Antibody Fv design against a HicA family toxin

The target is a type II toxin-antitoxin system HicA family toxin from Actinomycetes: MPVLVMAPLTSATMGEQWPSLRGRRMRAILERLCGDPVRREGSHCTFRSPKTGELFTFAYHDNREIRGHMVRRILVVDVGLKTEEARREAR

Starting Fv, with heavy and light chains each numbered sequentially: VH: QVQLVQSGAEVKKPGASVKLSCKASGYTFTRYDIHWVRQAPGQSLEWLGWIFPYLNVAQYSQKFQDRVTITRDTSARTSYMELSSLRSGDTAVYFCARGLRRNYGDPFGYWGKGTLVTVSS VL: DIQMTQSPDSLAVSLGERATINCKSSQSLLYSPLNLNVFAWYQQKPGQPPKVLIYWGSSRLSGVPDRFSASGSGTDFTLTISSLQAADVAVYYCHQPLKLPFTFGQGTKVEIK

The two are predicted to dock like this:
């Protein structure tokens, strides 16, 4: 048995990898999708999703990166976008 | 100066539909939700639903979900609320309202003057 | 649905006296991520649309007189008018924009005794 190439965990193996985004960019996406934050407390921004009607909060700094798994979680779970919609918004 | 200008009073018979308009000015229309709220004579306020114009996404109170449709025309900066299968209990003043800030379901900071809909035989 | 129940239904208060309106929600209005109550008070005068006075439990809207204040948490909330004026004769509504459908209390009519 040849050494199974332990393919690095890639987009094709684990599904498409999500980009990391700077906090500024993530906020801009959320403001487009949800409008202005309902409330801002320090680094915490609270939005209401028009798709779910629910409030959600995330912490960010403009220049700090938000990791790809969190980008996916925010867009798919909190905003309620379908996965493909969320990928398009994150590009 | 945010303004919400609503269409005029309507008199309808039971079983008919009514479509009300709410024309917005003084702000970026697509950045703020529009709510529709009614008040029957001498009664409290009752939320019907909302729309976020950018995404054209509406949510409705379950009580009205089968009969209410909220829409918008972004070029006219106008939201519409249509209520079908009218009954005498639908007699009320119908308000449109905008959230206090650039988005959503915060308190309703800006209100139209309301449109009276009377449903009678 | 979150029910909002106000008390009393009507209240007569002498000019300059304190008016107190209570509101109870059927579920907690605390938004845990911010530790804040998602809750508002509206004033409505005859023939007018409602006007927001206080939101997020205790934030007074700019231009609302400081004789209006709110307190409470969880399920029990209070609007206080510290010194009633003639301009304060109105119906007052509590409101929750936490969960759909957004709901209002039945109203409290405030009159001059």
């Amino acid at each position: 048995m040849p050494v199974l190439v332990m393919a690095p965990l890639t987009s094709a193996t684990m599904g498409e990898q999500w980009p990391s985004l700077r906090g500024r960019r993530m906020r801009a996406i959320l403001e487009r999708l949800c409008g202005d934050p309902v409330r801002r407390e320090g680094s915490h921004c609270t939005f209401r999703s028009p798709k779910t009607g629910e409030l959600f909060t995330f912490a960010y700094h403009d220049n700090r990166e938000i990791r790809g798994h969190m980008v996916r979680r925010i867009l798919v779970v909190d905003v309620g976008l379908k996965t493909e919609e969320a990928r398009r918004e994150a590009r | 100066q945010v303004q919400l200008v609503q269409s005029g009073a309507e008199v309808k018979k039971p079983g008919a539909s009514v479509k009300l308009s709410c024309k917005a000015s003084g702000y970026t229309f697509t950045r703020y939700d529009i709510h529709w709220v009614r008040q029957a004579p001498g009664q409290s306020l009752e939320w019907l639903g909302w729309i976020f114009p950018y995404l054209n996404v509406a949510q409705y109170s379950q009580k009205f979900q089968d009969r209410v449709t909220i829409t918008r025309d972004t070029s006219a900066r106008t939201s519409y609320m249509e209520l079908s299968s009218l009954r005498s209990g639908d007699t009320a003043v119908y308000f449109c309202a905008r959230g206090l800030r650039r988005n959503y379901g915060d308190p309703f900071g800006y209100w139209g003057k309301g449109t009276l809909v009377t449903v009678s035989s | 649905d979150i029910q909002m129940t106000q008390s009393p239904d009507s209240l007569a208060v002498s000019l300059g006296e304190r008016a107190t309106i209570n509101c109870k929600s059927s579920q907690s209005l605390l938004y845990s991520p911010l530790n804040l109550n998602v809750f508002a008070w509206y004033q409505q005068k005859p023939g007018q649309p409602p006007k927001v006075l206080i939101y997020w439990g205790s934030s007074r809207l700019s231009g609302v007189p400081d004789r209006f204040s709110a307190s409470g948490s969880g399920t029990d909330f209070t609007l206080t008018i510290s010194s009633l004026q003639a301009a304060d004769v109105a119906v007052y509504y509590c409101h929750q924009p936490l969960k759909l459908p957004f709901t209002f209390g039945q109203g409290t009519k405030v009159e001059i005794k």

All structures and binding outcomes here are computational predictions, and none has been measured.

Step 1. Heavy F52M/N103S changes a CDR-H2 ring lying against target L33 and P50, and a CDR-H3 amide beside target D36 and P37. The variant is predicted to bind better and becomes the parent. Heavy M52 keeps only P50, while heavy S103 hydrogen-bonds to the D36 and P37 backbone and touches target V38. These bonds may outweigh a lost salt bridge between light K99 and target E54.

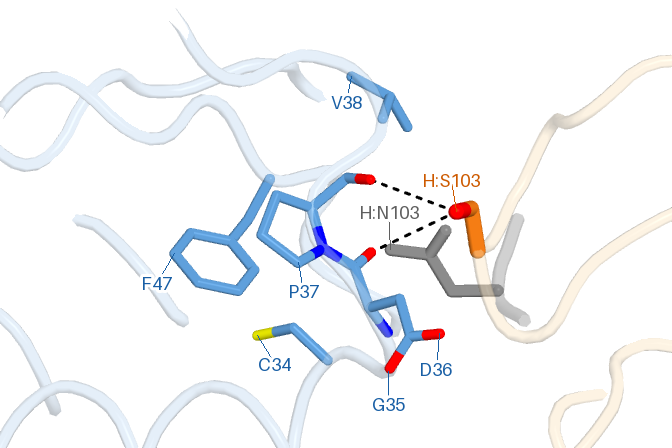
Heavy N103S near target D36, P37 and V38, with the old side chain gray, the new one orange and the target blue. Dashes in these pictures mark polar contacts in a single prediction; a bond that most other predictions lack is treated as absent in the text.

Step 2. Heavy Y54Q (CDR-H2) is paired with light W56F/L98A (CDR-L2 and L3). The tyrosine rests on target R32, the tryptophan covers target V38 and R39, and the leucine's backbone bonds to target R48. Predicted affinity falls sharply, and no reliable complex emerges. All three side chains shrink, so lost packing is a plausible cause.

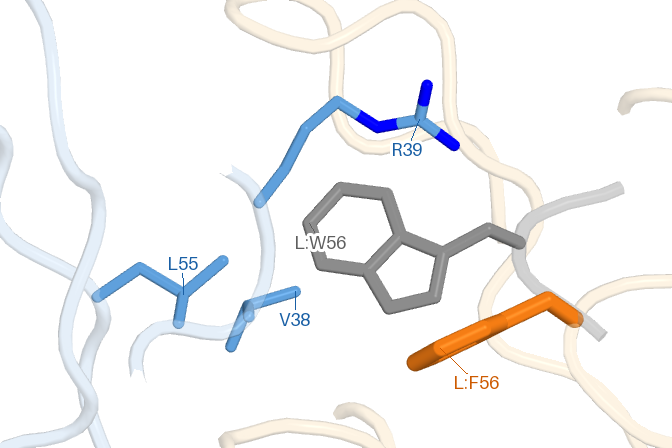
Light W56F beside target V38 and R39.

Step 3. Heavy W50F/G105L and light L100F surround one patch. The CDR-H2 tryptophan contacts target R48 and G53, the CDR-H3 glycine grazes R48, and the CDR-L3 leucine meets G53. The variant is predicted to bind much worse, with its placement uncertain. A smaller ring may cover R48 poorly, or the two larger residues may crowd it.

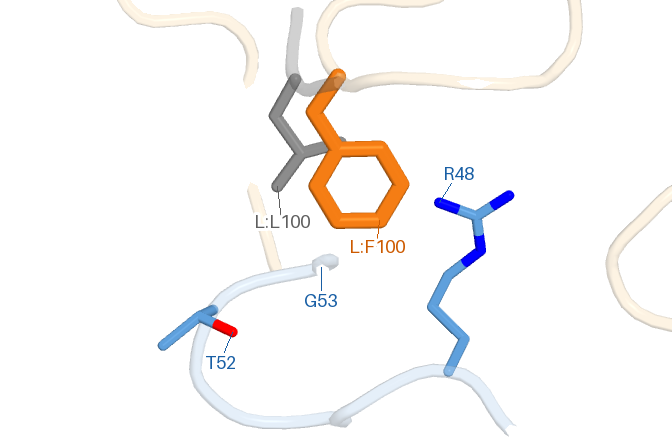
Light L100F near target R48, T52 and G53.

Step 4. Heavy L55Y, a CDR-H2 position against target P50, accompanies light Y31F/F102V. Light Y31 in CDR-L1 lies on target T46 and L55 and hydrogen-bonds to both backbone and side chain of target T57; light F102 in CDR-L3 touches target R48. Predicted affinity drops steeply, leaving no dependable model. Phenylalanine lacks the hydroxyl for the T57 bonds, one possible cause among the three.

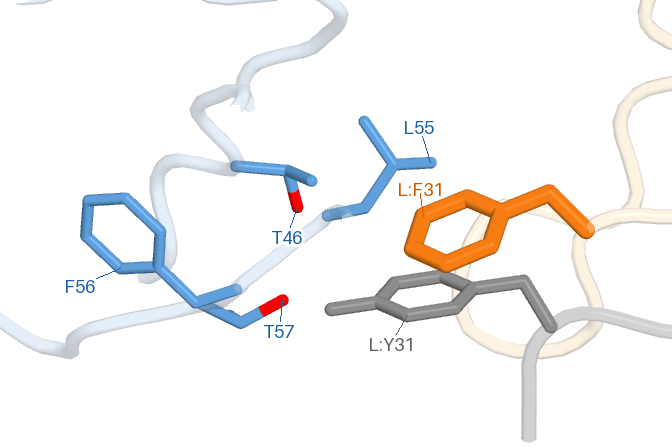
Light Y31F beside target T46, L55 and T57.

Step 5. Light Y31F/L36I/F102E alters the same T57 and R48 partners, plus a CDR-L1 leucine against target R39. Binding is predicted to be far weaker, and the pose is unresolved. Glutamate could in principle pair with R48, but any such benefit appears insufficient alongside the loss of a hydroxyl and a ring.

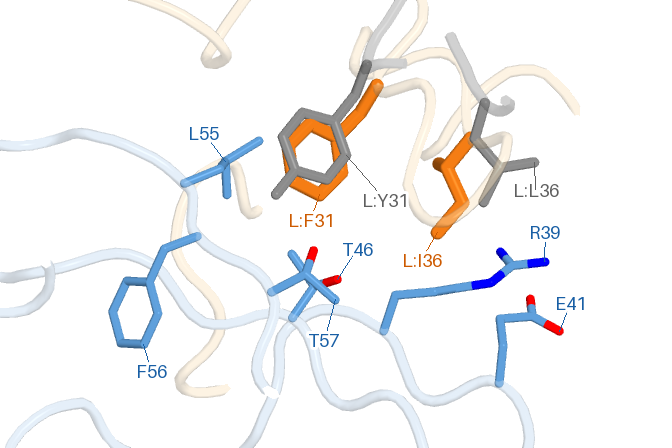
Light Y31F/L36I overlaid on the parent's pose near target R39, T46 and T57.

Step 6. Heavy W50S/Q59S changes the CDR-H2 tryptophan on target R48 and G53 and a glutamine bonded to the target K51 backbone. The pair is predicted to bind much worse and yields no trustworthy complex. Serine is probably too short to fill the ring's space or match the glutamine's reach.

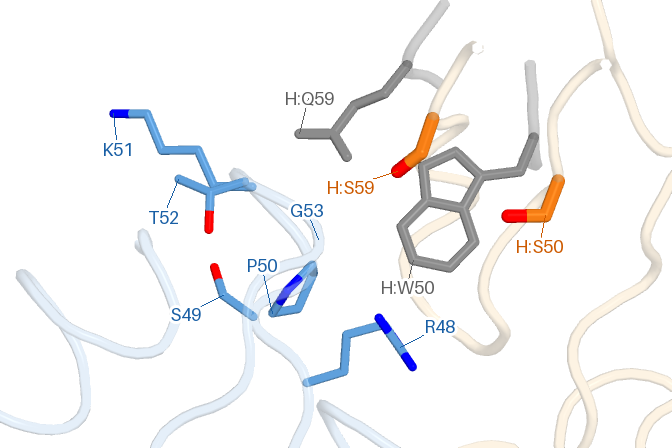
Heavy W50S/Q59S near target R48, K51 and G53.

Step 7. Heavy R102N in CDR-H3 comes with light L98E. The arginine lies against target D36, sharing a backbone hydrogen bond, and the leucine's backbone bonds to target R48. Predicted affinity falls a long way, with no settled pose. Backbone bonds could survive either substitution, so the contacts do not explain the loss.

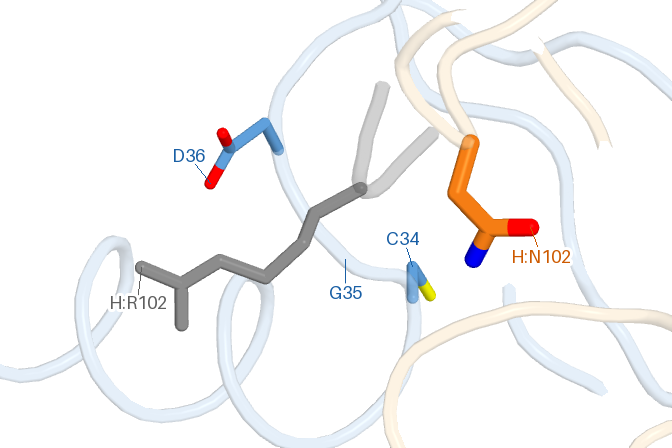
Heavy R102N overlaid on the parent's pose near target G35 and D36.

Step 8. Light Y31L/L34F/F102T replaces the tyrosine bonded to target T57, a CDR-L1 leucine on target R39, E41 and T46, and the ring against target R48. The variant is predicted to bind far worse and cannot be placed reliably. Leucine offers T57 no side-chain hydrogen bond, and phenylalanine may fit poorly against the target's strands.

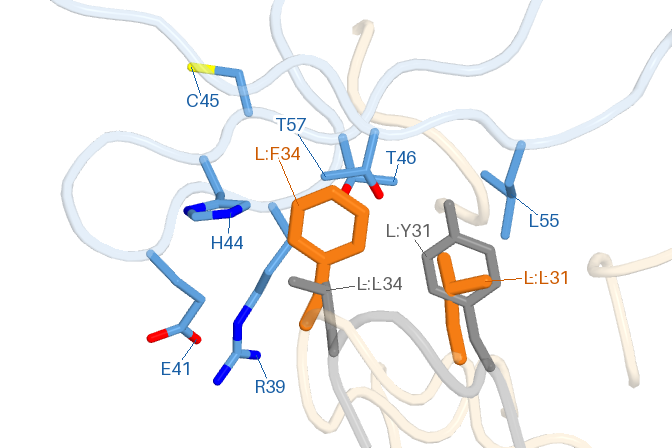
Light Y31L/L34F overlaid on the parent's pose near target R39, T46 and T57.

Step 9. Heavy L55H/Y104R changes the leucine on target P50 and a CDR-H3 tyrosine that touches target C34 and P50 and bonds through its backbone to target R48. Predicted affinity falls. The histidine and arginine add bonds to the target L33 and C34 backbones, but heavy R102 loses its bond to target D36. Placing another positive charge against R48 may also cost something.

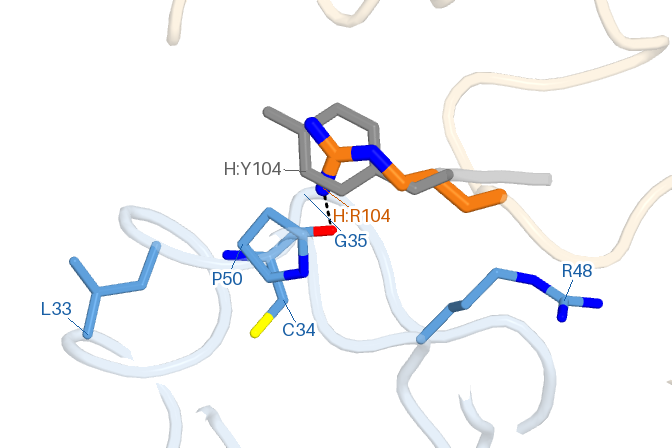
Heavy Y104R near target C34, R48 and P50.

Step 10. Heavy L55W and light L100M/F102Y alter residues touching target P50, G53 and R48, respectively. The result is predicted to bind worse. The tryptophan spreads across target L33, P50, K51 and L81 and bonds to the L33 backbone. The methionine only brushes target T52, and the tyrosine trades R48 packing for a bond to the G53 backbone. The lost light-chain packing may matter more than these additions.

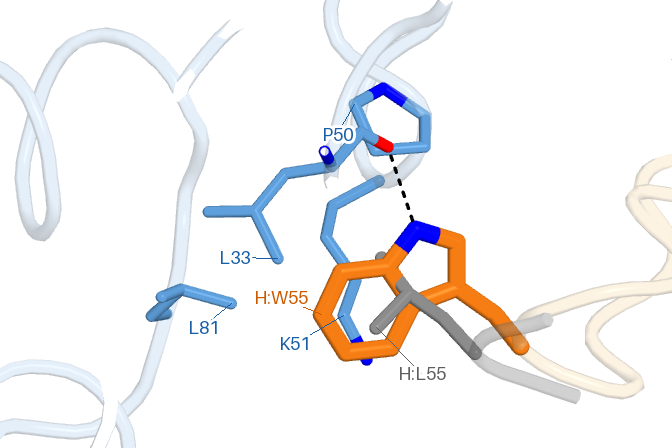
Heavy L55W among target L33, P50, K51 and L81.

Step 11. Heavy R102E/S103N is combined with light L36K. The arginine sits on target D36, the serine bonds to the target D36 and P37 backbone, and the leucine touches target R39. Predicted affinity rises greatly, and this becomes the parent. Heavy E102 bonds to D36 through its backbone, heavy N103 now bonds to target R39 and R40, and heavy R31 gains contacts with target E31, R32 and D36. Light K36 rests on R39 despite their like charges, and heavy Y104 loses its contacts. The gain probably reflects a reseated CDR-H3 more than simple charge pairing.

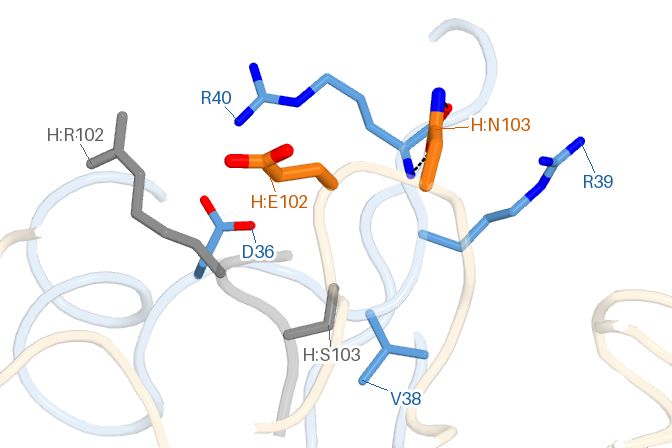
Heavy R102E/S103N near target D36, R39 and R40, with the old binder overlaid on the new pose.

Step 12. Heavy M52F/G99R/E102R changes the methionine on target C34 and P50, a CDR-H3 glycine without steady contact, and the glutamate bonded to target D36. Binding is predicted to be much weaker, with no credible pose. Two added arginines may distort CDR-H3 or be repelled by this arginine-rich face.

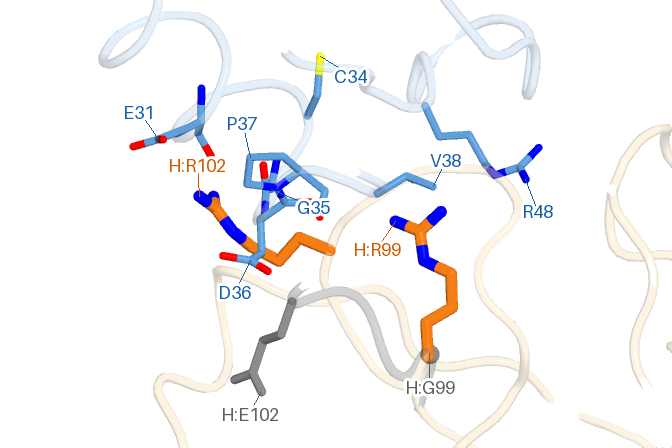
Heavy G99R/E102R overlaid on the parent's pose near target D36, V38 and R48.

Step 13. Light V38G/F102Y alters a CDR-L1 valine that just reaches target L55 and the ring on target R48. Predicted affinity falls heavily, and the complex is uncertain. Glycine may loosen the light-chain loop, and tyrosine may leave R48 as it does in step 10.

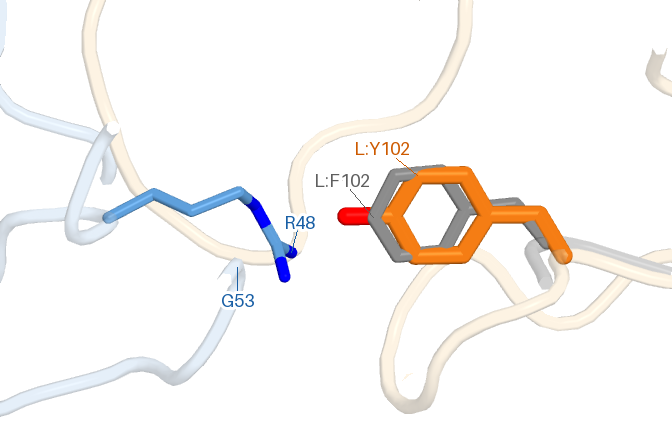
Light F102Y overlaid on the parent's pose near target R48 and G53.

Step 14. Heavy V57T/N103V and light Y31W replace a CDR-H2 valine against target K51, the asparagine bonded to target R39 and R40, and the tyrosine bonded to target T57. The variant is predicted to bind far worse, without a reliable model. Valine cannot make side-chain hydrogen bonds, and tryptophan is unlikely to reproduce the tyrosine's bonding geometry.

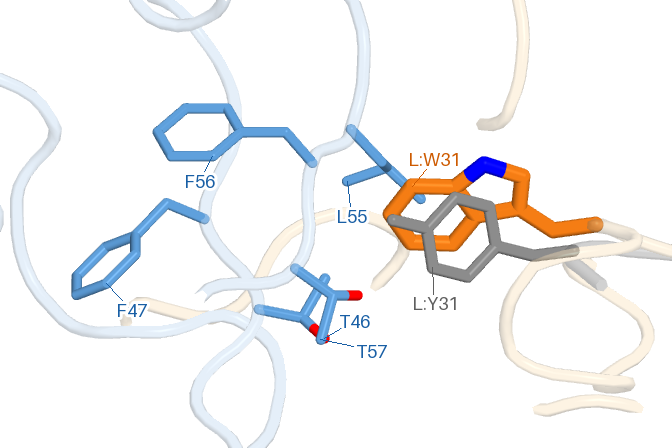
Light Y31W overlaid on the parent's pose near target T46, L55 and T57.

Step 15. Heavy E102R with light F102W changes the residues meeting target D36 and R48. Predicted affinity drops sharply. The arginine forms a salt bridge with D36 and the tryptophan still touches R48, but heavy R31 loses its contacts with target E31, R32 and D36. The salt bridge may come at the expense of the arrangement reached in step 11, although the larger ring could share the blame.

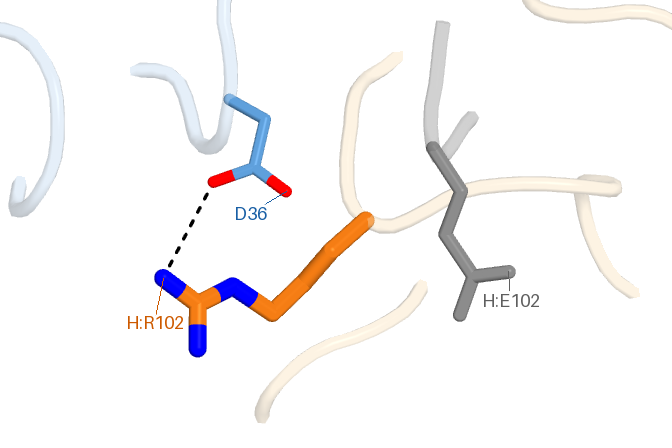
Heavy E102R beside target D36, with the old binder overlaid on the new pose.

Step 16. Heavy D33I/M52F/P107A changes the methionine on target C34 and P50, plus CDR-H1 and CDR-H3 residues with no steady contact. The variant is predicted to bind better and becomes the parent. Heavy F52 spans target L33, C34, G35 and P50, heavy W50 gains target G53, and heavy Q59 bonds to the P50 backbone. Broader packing may help, but phenylalanine also features in the loss at step 12, and the other two substitutions, still out of contact, could act by shaping the loops.

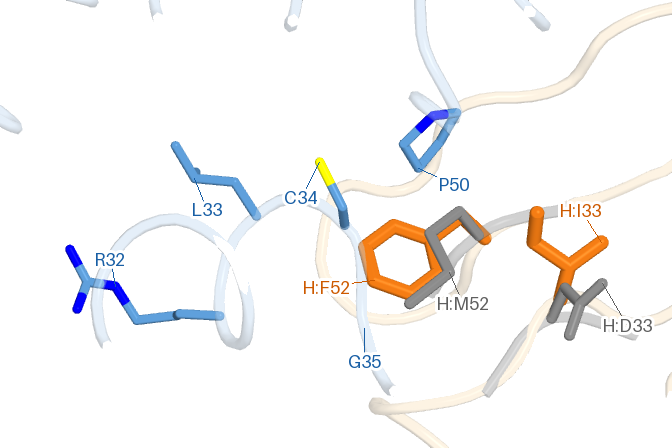
Heavy D33I/M52F near target L33, C34, G35 and P50.

Step 17. Heavy Y32S/N103M and light L100D replace a CDR-H1 ring on target D36, the asparagine at target R39 and R40, and the leucine on target G53. Predicted affinity falls. The serine hardly reaches D36, the methionine bonds to R39 through its backbone but loses R40, and the aspartate makes no lasting contact. Heavy E102 also approaches the like-charged D36, so lost packing and repulsion may both contribute.

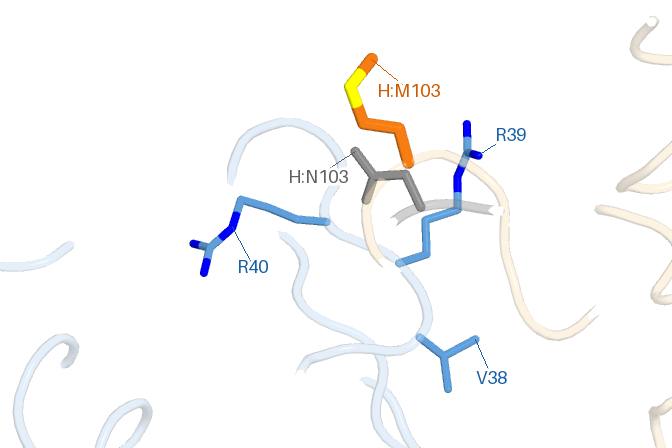
Heavy N103M near target V38, R39 and R40.

Step 18. Heavy Y32S with light W56N/F102D changes rings resting on target D36, on target V38 and R39, and on target R48, respectively. This variant is predicted to bind worse. The serine and asparagine only skim the target, the aspartate forms no steady pair with R48, and heavy R101 loses D36 and V38. Short polar side chains seem unable to replace the rings' broad surfaces.

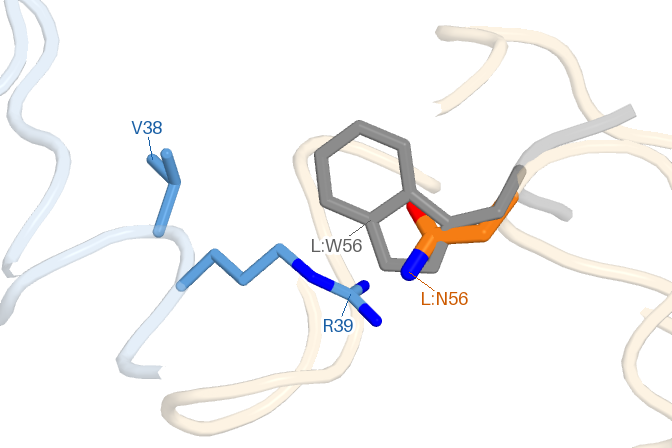
Light W56N beside target V38 and R39.

The best design is the step 16 variant, which is confidently modelled and predicted to bind far better than the start. Its net substitutions are heavy D33I/R102E/P107A and light L36K: VH: QVQLVQSGAEVKKPGASVKLSCKASGYTFTRYIIHWVRQAPGQSLEWLGWIFPYLNVAQYSQKFQDRVTITRDTSARTSYMELSSLRSGDTAVYFCARGLRENYGDAFGYWGKGTLVTVSS VL: DIQMTQSPDSLAVSLGERATINCKSSQSLLYSPLNKNVFAWYQQKPGQPPKVLIYWGSSRLSGVPDRFSASGSGTDFTLTISSLQAADVAVYYCHQPLKLPFTFGQGTKVEIK

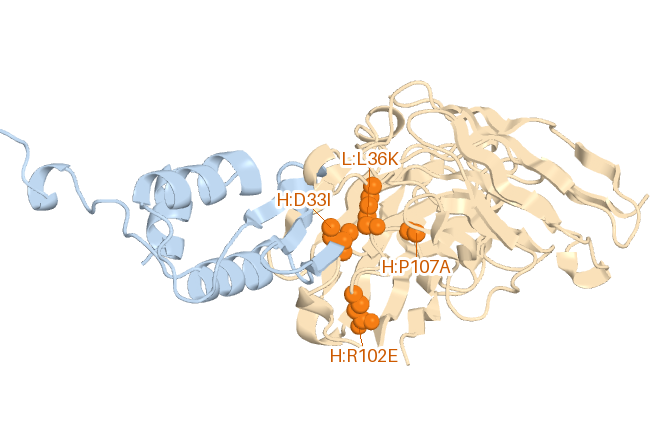
The whole final complex, with the target pale blue, the binder pale orange and side chains that differ from the start as orange spheres.

The predictions favor aromatic cover for this target's exposed arginines: heavy W50 and light F102 on R48, and light W56 on V38 and R39. Light Y31 supplies a ring for target T46 and L55 and a hydroxyl for T57. Heavy F52 suits target L33 to G35 and P50, heavy Y32 covers D36, and light L100 gives G53 a nonpolar partner. Polar residues follow the target backbone, with heavy Q59 at P50 and K51 and heavy N103 at R40, while heavy D106 pairs with R48.

The models also favor glutamate at heavy 102, in the company of heavy N103 and light K36. They argue against shrinking the interface rings, replacing light Y31 or F102, adding arginines to CDR-H3, and choosing a residue only for an apparent charge match. Every step changes several residues, so these preferences are inferred from combinations.